The target is a DNA transformation protein from an unclassified Bosea, possibly a single domain of it: MEVAALEDVFAPLGPVQIRRMFGGRGIYADGLMFALEIGGVIYLKTCEANRSAFRESGSEPFRYVSRGAERETSYWRLPDNALDDPDILAGWVTLARQAATTTATVRRRGSLARKLPR

The starting binder is a nanobody: QVKLEESGGGSVQTGGSLRLTCAASGRTDSIDVAGWFRQAPGKEREFVSGINYVLRSTGYADSVKGRFTISRDNAKNTVDLQMNSLKPEDTAIYYCAATRFPGSDYDPYEYDYWGQGTQVTVSS

Predicted structure:
């Protein structure tokens, strides 16, 4: 997906930053990644509290094979109809941004408790 | 379950070269992404270079592109950073990091395993 097209998807929902990653794009709001794009497909960050909503919509996690084992990520495919309706898209992005905030809060507490090299 | 250990840091003059090595031990089957970050005094830790084994891709910060090369040796479980044409602004503590594939490889908070860091000093 072209960066400009990806920017257009999220622009109505507020400012985002798109950063290259190995093999795709990371989509950030307020310094937190809440979505990623791989191979033209947008995946949204999920957490335990909201993952069932994604599952009930027919979404699936981004999966990959590593060293003979299939693995799942916490990023789930944007439901198919979200790109056709801004209100639907806004709802899913709200869940993804909440998940990103929740994940960042947990990691910051864990990182502060666990020493990072200075 | 993964232990990372950096080596190869030191002092060099502007225009010089250094090669950093990150040795991984333990459950190395838990590594899908490995990278190098650096932190100068008073600044945030920043991405330098990374390699994604799953997507078979590499990445470089714009400030080091063309000067630094990341490579791996699966037999030795090492990831190396060859640093050429060094500048004073490359002075920092360099950290090796590794994780299972999380999505974002530029974000230090997405990495589960960290080395202790090795100092690189580039003098004028």
């Amino acid at each position: 997906m072209e960066v400009a097209a990806l920017e257009d998807v999220f622009a109505p929902l507020g400012p985002v930053q798109i950063r290259r990653m190995f093999g795709g794009r990371g989509i950030y709001a307020d310094g937190l990644m809440f979505a990623l794009e791989i191979g033209g497909v947008i995946y949204l960050k999920t957490c335990e509290a909201n993952r069932s909503a994604f599952r009930e919509s027919g979404s699936e996690p981004f999966r990959y094979v590593s060293r003979g084992a299939e693995r799942e990520t916490s990023y789930w495919r944007l439901p198919d109809n979200a790109l056709d309706d801004p209100d639907i898209l806004a709802g899913w992005v709200t869940l993804a941004r909440q998940a990103a905030t929740t994940t960042a809060t947990v990691r910051r507490r864990g990182s502060l408790a666990r020493k990072l090299p200075r | 379950q993964v232990k990372l250990e950096e080596s190869g840091g030191g002092s060099v003059q502007t225009g010089g070269s250094l090669r950093l090595t990150c040795a991984a031990s333990g459950r190395t089957d838990s590594i899908d992404v490995a990278g190098w970050f650096r932190q100068a005094p008073g600044k945030e830790r920043e991405f330098v270079s990374g390699i994604n084994y799953v997507l078979r891709s590499t990445g470089y910060a714009d400030s080091v592109k063309g000067r630094f090369t990341i490579s791996r040796d699966n037999a030795k479980n090492t990831v190396d950073l060859q640093m050429n044409s060094l500048k004073p602004e490359d002075t920092a503590i360099y950290y090796c990091a590794a994780t299972r594939f999380p999505g974002s490889d530029y974000d230090p908070y997405e990495y589960d395993y960290w080395g202790q860091g090795t100092q690189v000093t580039v003098s004028s």

The target site spans strand residues such as Met21, Tyr28 and Tyr64, loops carrying Phe22 and Arg67, and helical Arg107 and Arg108. Numbering runs sequentially along each chain, without an antibody scheme. Every structure and outcome here is computed, and none is measured. Each trial is compared with the working design, the best so far.

Q: What happens when the binder's isoleucine 31 goes to glutamate and aspartate 107 to leucine?

A: Predicted affinity decreases. Ile31 in CDR1 hydrogen-bonds to target Arg67 through its backbone, while Asp107 in CDR3 has no stable contact. The variant cannot be placed reliably, and those contacts don't explain why.

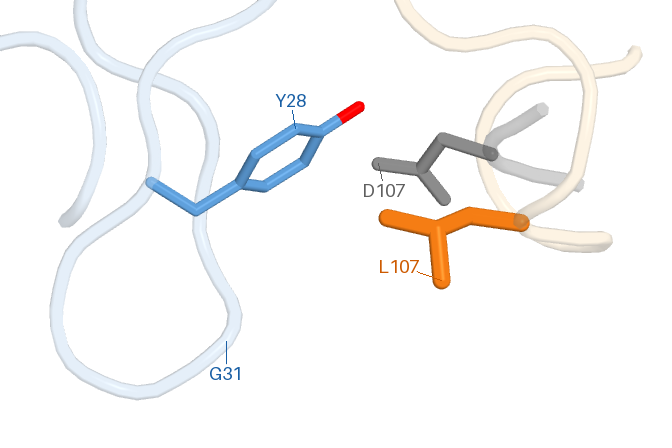
Aspartate 107 to leucine near target Tyr28 and Gly31, with the old side chain gray, the new one orange and target residues blue. These views use one predicted model apiece and draw its polar contacts as dashes; a bond that most other predictions lack is treated as absent in the text.

Q: How about tyrosine 106 to tryptophan with aspartate 107 to tyrosine?

A: The ranking is about level, so neither is kept. Tyr106 lies against target Arg19, Arg20 and Phe22 and hydrogen-bonds to the Arg20 backbone; tryptophan touches Arg19, Met21 and Tyr28 instead. Tyr107 reaches target Tyr28 and Gly31. Gains and losses may cancel.

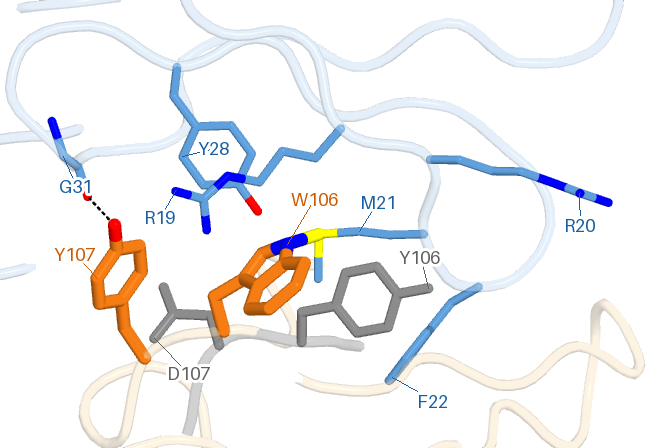
Tyrosine 106 to tryptophan and aspartate 107 to tyrosine, with target Arg19 to Phe22, Tyr28 and Gly31.

Q: What about serine 104 to glycine and aspartate 105 to lysine, in CDR3?

A: The pair is predicted to strengthen binding and joins the working design. Glycine gives up serine's hydrogen bond to target Tyr28. Asp105 touches Met21 and Phe22, whereas lysine meets Met21, Tyr28 and Met33, greasy neighbours that may suit its long stem. Binder Asp29 also gains a salt bridge to Arg71. Neither change can claim the credit alone.

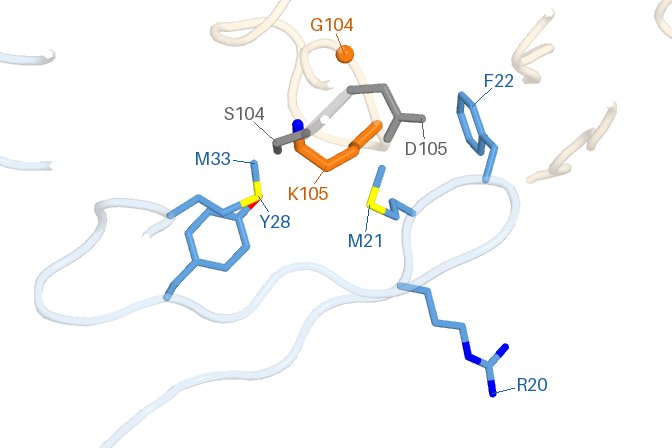
Serine 104 to glycine and aspartate 105 to lysine, with target Met21, Phe22, Tyr28 and Met33.

Q: What does aspartate 32 to glutamate do?

A: Predicted affinity decreases sharply. Asp32 in CDR1 hydrogen-bonds to target Tyr64 and Ser66, and the variant has no dependable binding geometry. The charge is unchanged, so the extra carbon probably spoils the fit.

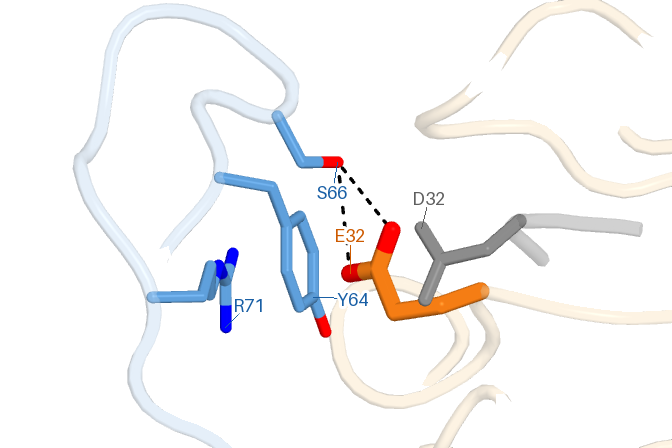
Aspartate 32 to glutamate, with target Tyr64, Ser66 and Arg71.

Q: And aspartate 32 to tyrosine, with glutamate 110 to aspartate?

A: This is expected to be a much weaker binder, with no reliable placement. Glu110 in CDR3 only grazes target Tyr28. A bulky ring replacing Asp32 beside Tyr64 and Ser66 is the likelier cause, given the previous trial.

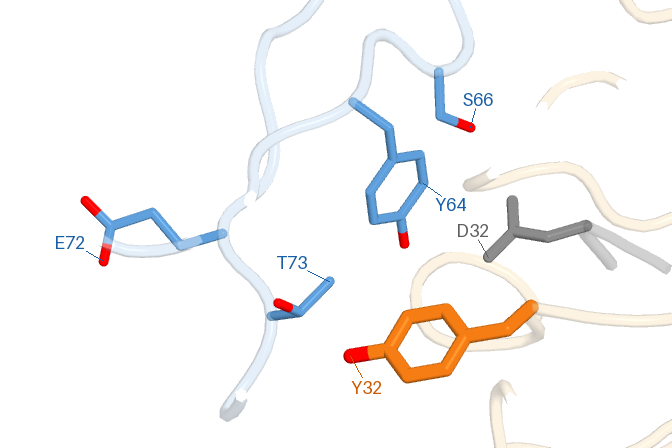
Aspartate 32 to tyrosine, with target Tyr64, Ser66 and Thr73.

Q: How do aspartate 29 to glutamate and leucine 55 to threonine fare?

A: They rank far lower. Asp29 in CDR1 forms a salt bridge with target Arg71, and Leu55 in CDR2 rests against Gly23 and Ile38. Lengthening the acid or shrinking the hydrophobic side chain could each matter, but the variant's position is too uncertain to tell.

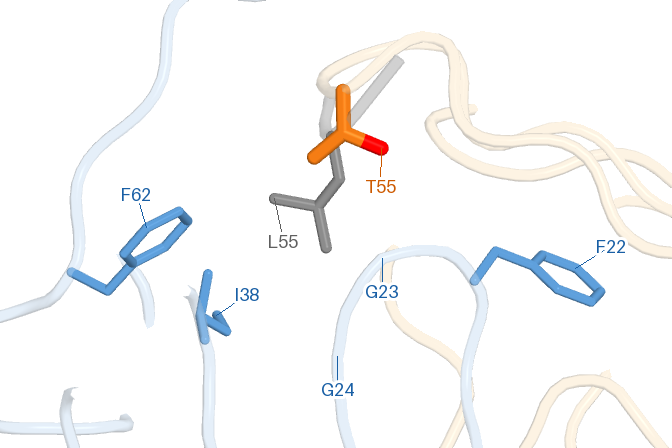
Leucine 55 to threonine, overlaid on the earlier pose, with target Phe22, Gly23 and Ile38.

Q: What follows from serine 57 to isoleucine and tyrosine 106 to leucine?

A: The combination is expected to hurt badly, and no trustworthy complex emerges. Both original residues touch target Phe22, with Ser57 also hydrogen-bonding to the Gly23 backbone and Tyr106 contacting Arg20. Isoleucine may crowd this loop, or leucine may be a poor substitute for a flat ring.

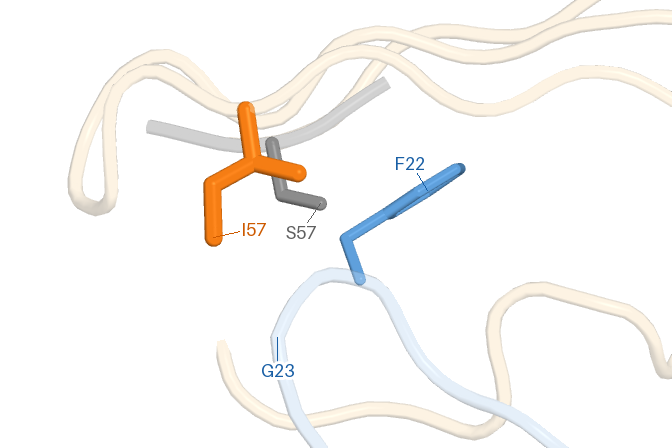
Serine 57 to isoleucine, with target Phe22 and Gly23.

Q: What if glycine 59 goes to threonine and lysine 105 to isoleucine?

A: Predicted affinity is essentially unchanged, and the working design stays. Thr59 in CDR2 meets target Phe22 more fully than glycine does, and Ile105 contacts it too, leaving Met21, Tyr28 and Met33. The binder shifts, trading the salt bridge from Asp29 to Arg71 for one from Asp32 to Arg67.

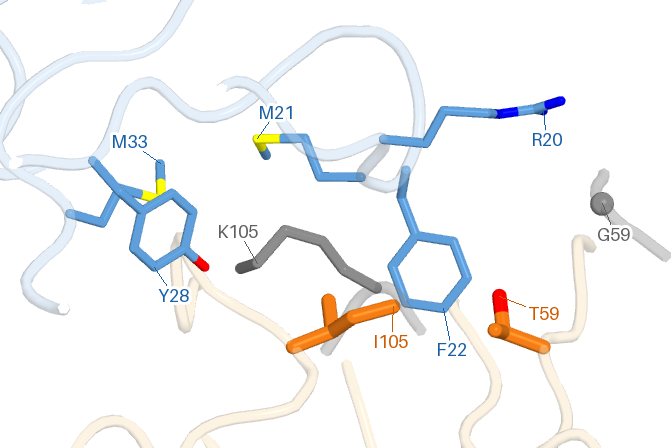
Lysine 105 to isoleucine and glycine 59 to threonine, with target Met21, Phe22, Tyr28 and Met33.

Q: How does aspartate 29 to glutamate do alongside phenylalanine 101 to leucine?

A: It ranks far lower, with no credible placement. Phe101 in CDR3 nestles among target Met21, Ile38, Phe62, Tyr64 and Thr73, a space leucine may underfill. However, Glu29 could disturb the Arg71 salt bridge, and it also appears in an earlier losing pair.

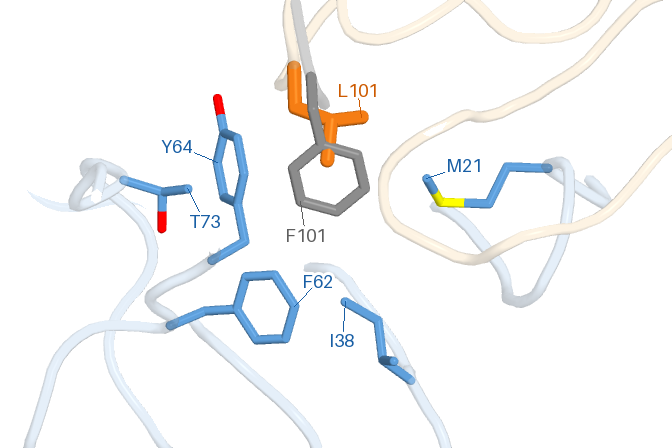
Phenylalanine 101 to leucine, overlaid on the earlier pose, with target Met21, Ile38, Phe62, Tyr64 and Thr73.

Q: What comes of serine 57 to alanine with proline 108 to lysine?

A: Predicted affinity increases, and both are carried forward. Alanine stays against target Phe22 but loses the hydrogen bond to Gly23. In CDR3, Pro108 contacts Leu116, while lysine merely brushes Pro117 and Arg118. Binder Asp32 and Arg45 also lose hydrogen bonds, so the contacts leave the gain unexplained.

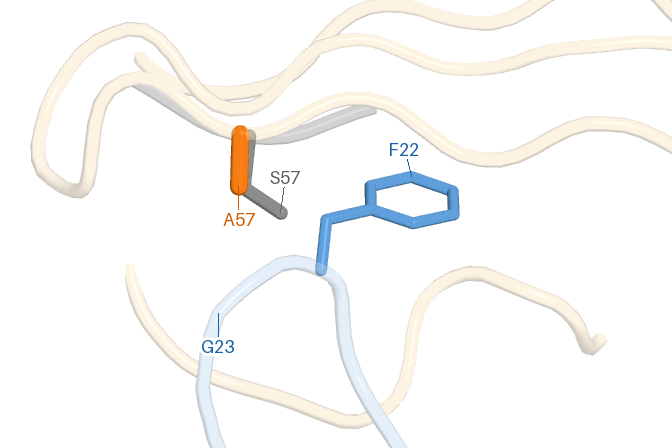
Serine 57 to alanine, with target Phe22 and Gly23.

Q: What is the effect of glycine 104 to aspartate?

A: It is predicted to strengthen binding greatly and enters the working design. Glycine hardly reaches target Met21, whereas aspartate hydrogen-bonds to Tyr28 and sits against both Tyr28 and Met33. The binder shifts, and its Asp32 regains the bond to Ser66. The original serine also bonded to Tyr28, but a carboxylate may accept the tyrosine's hydroxyl more firmly.

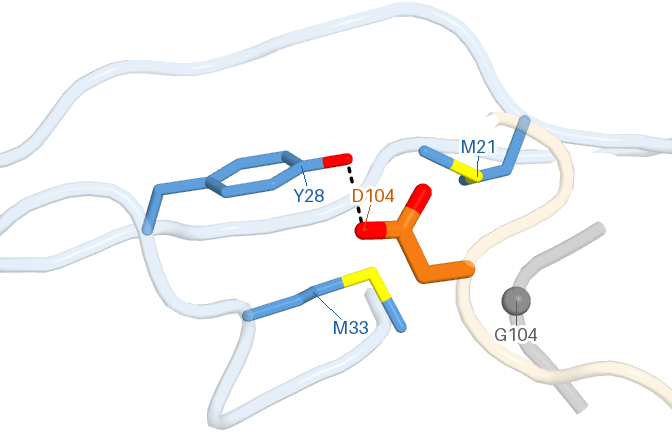
Glycine 104 to aspartate, with the old binder overlaid on the new pose, beside target Met21, Tyr28 and Met33.

Q: How about isoleucine 51 to leucine and tyrosine 109 to alanine?

A: This is expected to hurt considerably, and the complex becomes uncertain. Ile51 in CDR2 only skims target Phe22, but Tyr109 in CDR3 leans on helical Arg108 and Ser111. Removing that ring seems the likelier cause.

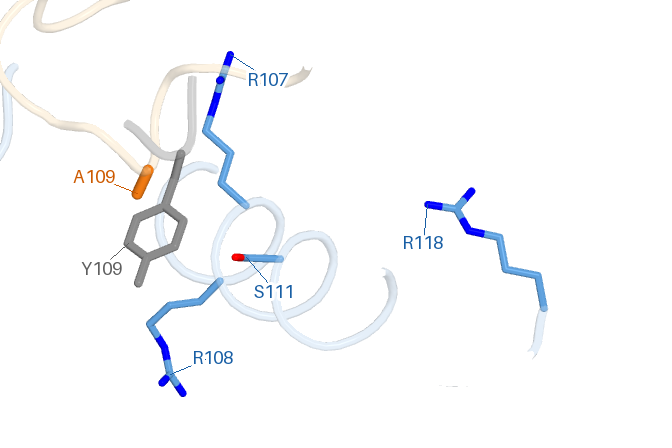
Tyrosine 109 to alanine, with target Arg107, Arg108 and Ser111.

Q: And tyrosine 106 to aspartate with tyrosine 109 to serine?

A: Predicted affinity decreases steeply, with no convincing pose. Tyr106 now covers target Arg19 and Met21, and Tyr109 covers Arg108 and Ser111. Small polar side chains probably cannot replace these broad surfaces.

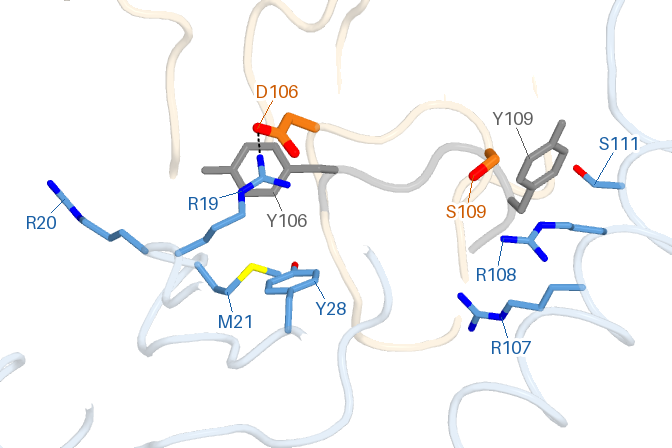
Tyrosine 106 to aspartate and tyrosine 109 to serine, with target Arg19, Met21, Arg108 and Ser111.

Q: What does tyrosine 109 to glutamate do by itself?

A: It is predicted to weaken binding greatly. Despite the nearby positive charge of target Arg108, glutamate makes no lasting contact, and binder Arg45 loses touch with Pro117. This suggests the helix wants a ring to lie against more than an opposite charge.

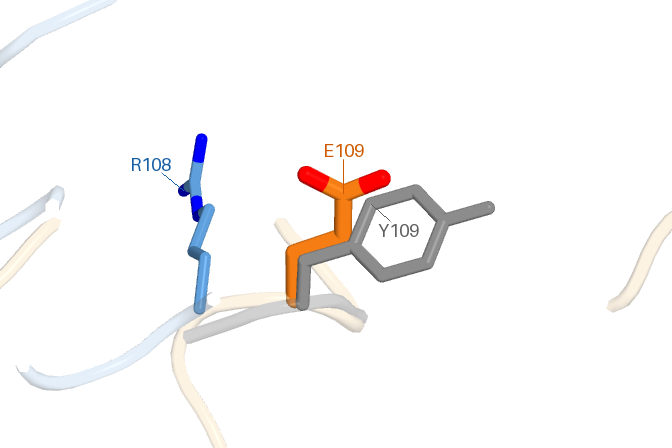
Tyrosine 109 to glutamate, with the old binder overlaid on the new pose, beside target Arg108.

Q: What happens with aspartate 29 to proline and isoleucine 31 to lysine?

A: The variant ranks far lower and cannot be positioned with confidence. Asp29 now rests against target Arg67, which Ile31 lightly touches. Proline may distort CDR1, and lysine may be repelled by the arginine.

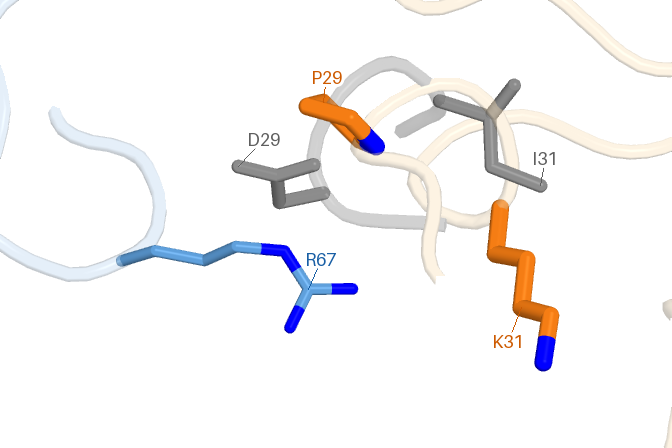
Aspartate 29 to proline and isoleucine 31 to lysine, overlaid on the earlier pose, with target Arg67.

Q: What about threonine 28 to leucine with arginine 100 to leucine?

A: This is expected to be a far weaker binder, lacking a reliable pose. Binder Thr28 hydrogen-bonds through its backbone to target Arg67, and Arg100 lies against Arg71 despite their like charges. That contact may be worth more than the repulsion costs, though either change could be responsible.

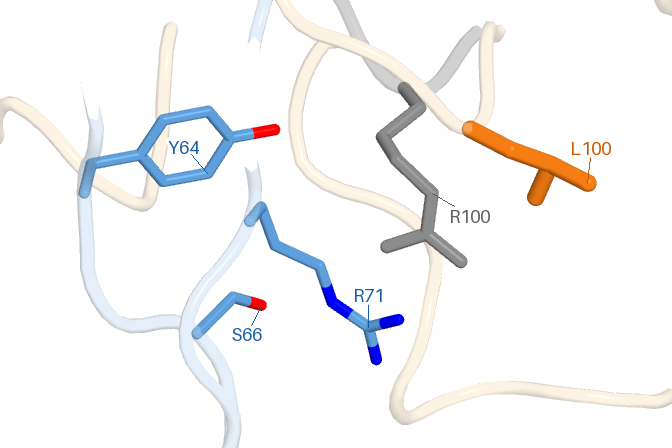
Arginine 100 to leucine, overlaid on the earlier pose, with target Tyr64, Ser66 and Arg71.

The best design overall carries Ala57, Asp104, Lys105 and Lys108, and ranks far above the start with a confidently modelled interface: QVKLEESGGGSVQTGGSLRLTCAASGRTDSIDVAGWFRQAPGKEREFVSGINYVLRATGYADSVKGRFTISRDNAKNTVDLQMNSLKPEDTAIYYCAATRFPGDKYDKYEYDYWGQGTQVTVSS

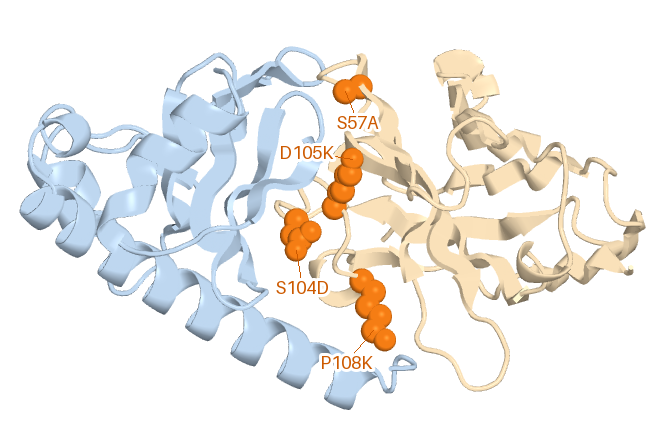
The final complex, with the target pale blue, the binder pale orange and side chains that differ from the start as orange spheres.

So what does this target want? The predictions most clearly favor three binder residues, each tested by a single change: aspartate at 104 bonding to target Tyr28, the short aspartate at 32 by Ser66, and tyrosine at 109 against Arg108 and Ser111.

Paired changes give softer evidence for aromatic rings at 101, by target Phe62 and Thr73, and at 106, over Arg19 and Met21. They also favor a small residue at 57 beside Phe22, a largely hydrocarbon side chain at 105, and keeping Asp29, Leu55 and Arg100. In the final model, binder Glu44, Glu110 and Asp112 form salt bridges with target Arg118 or Arg107.

The predictions argue against enlarging residue 32, stripping out the aromatic rings, or swapping a well-seated side chain for an acid simply because an arginine is close by.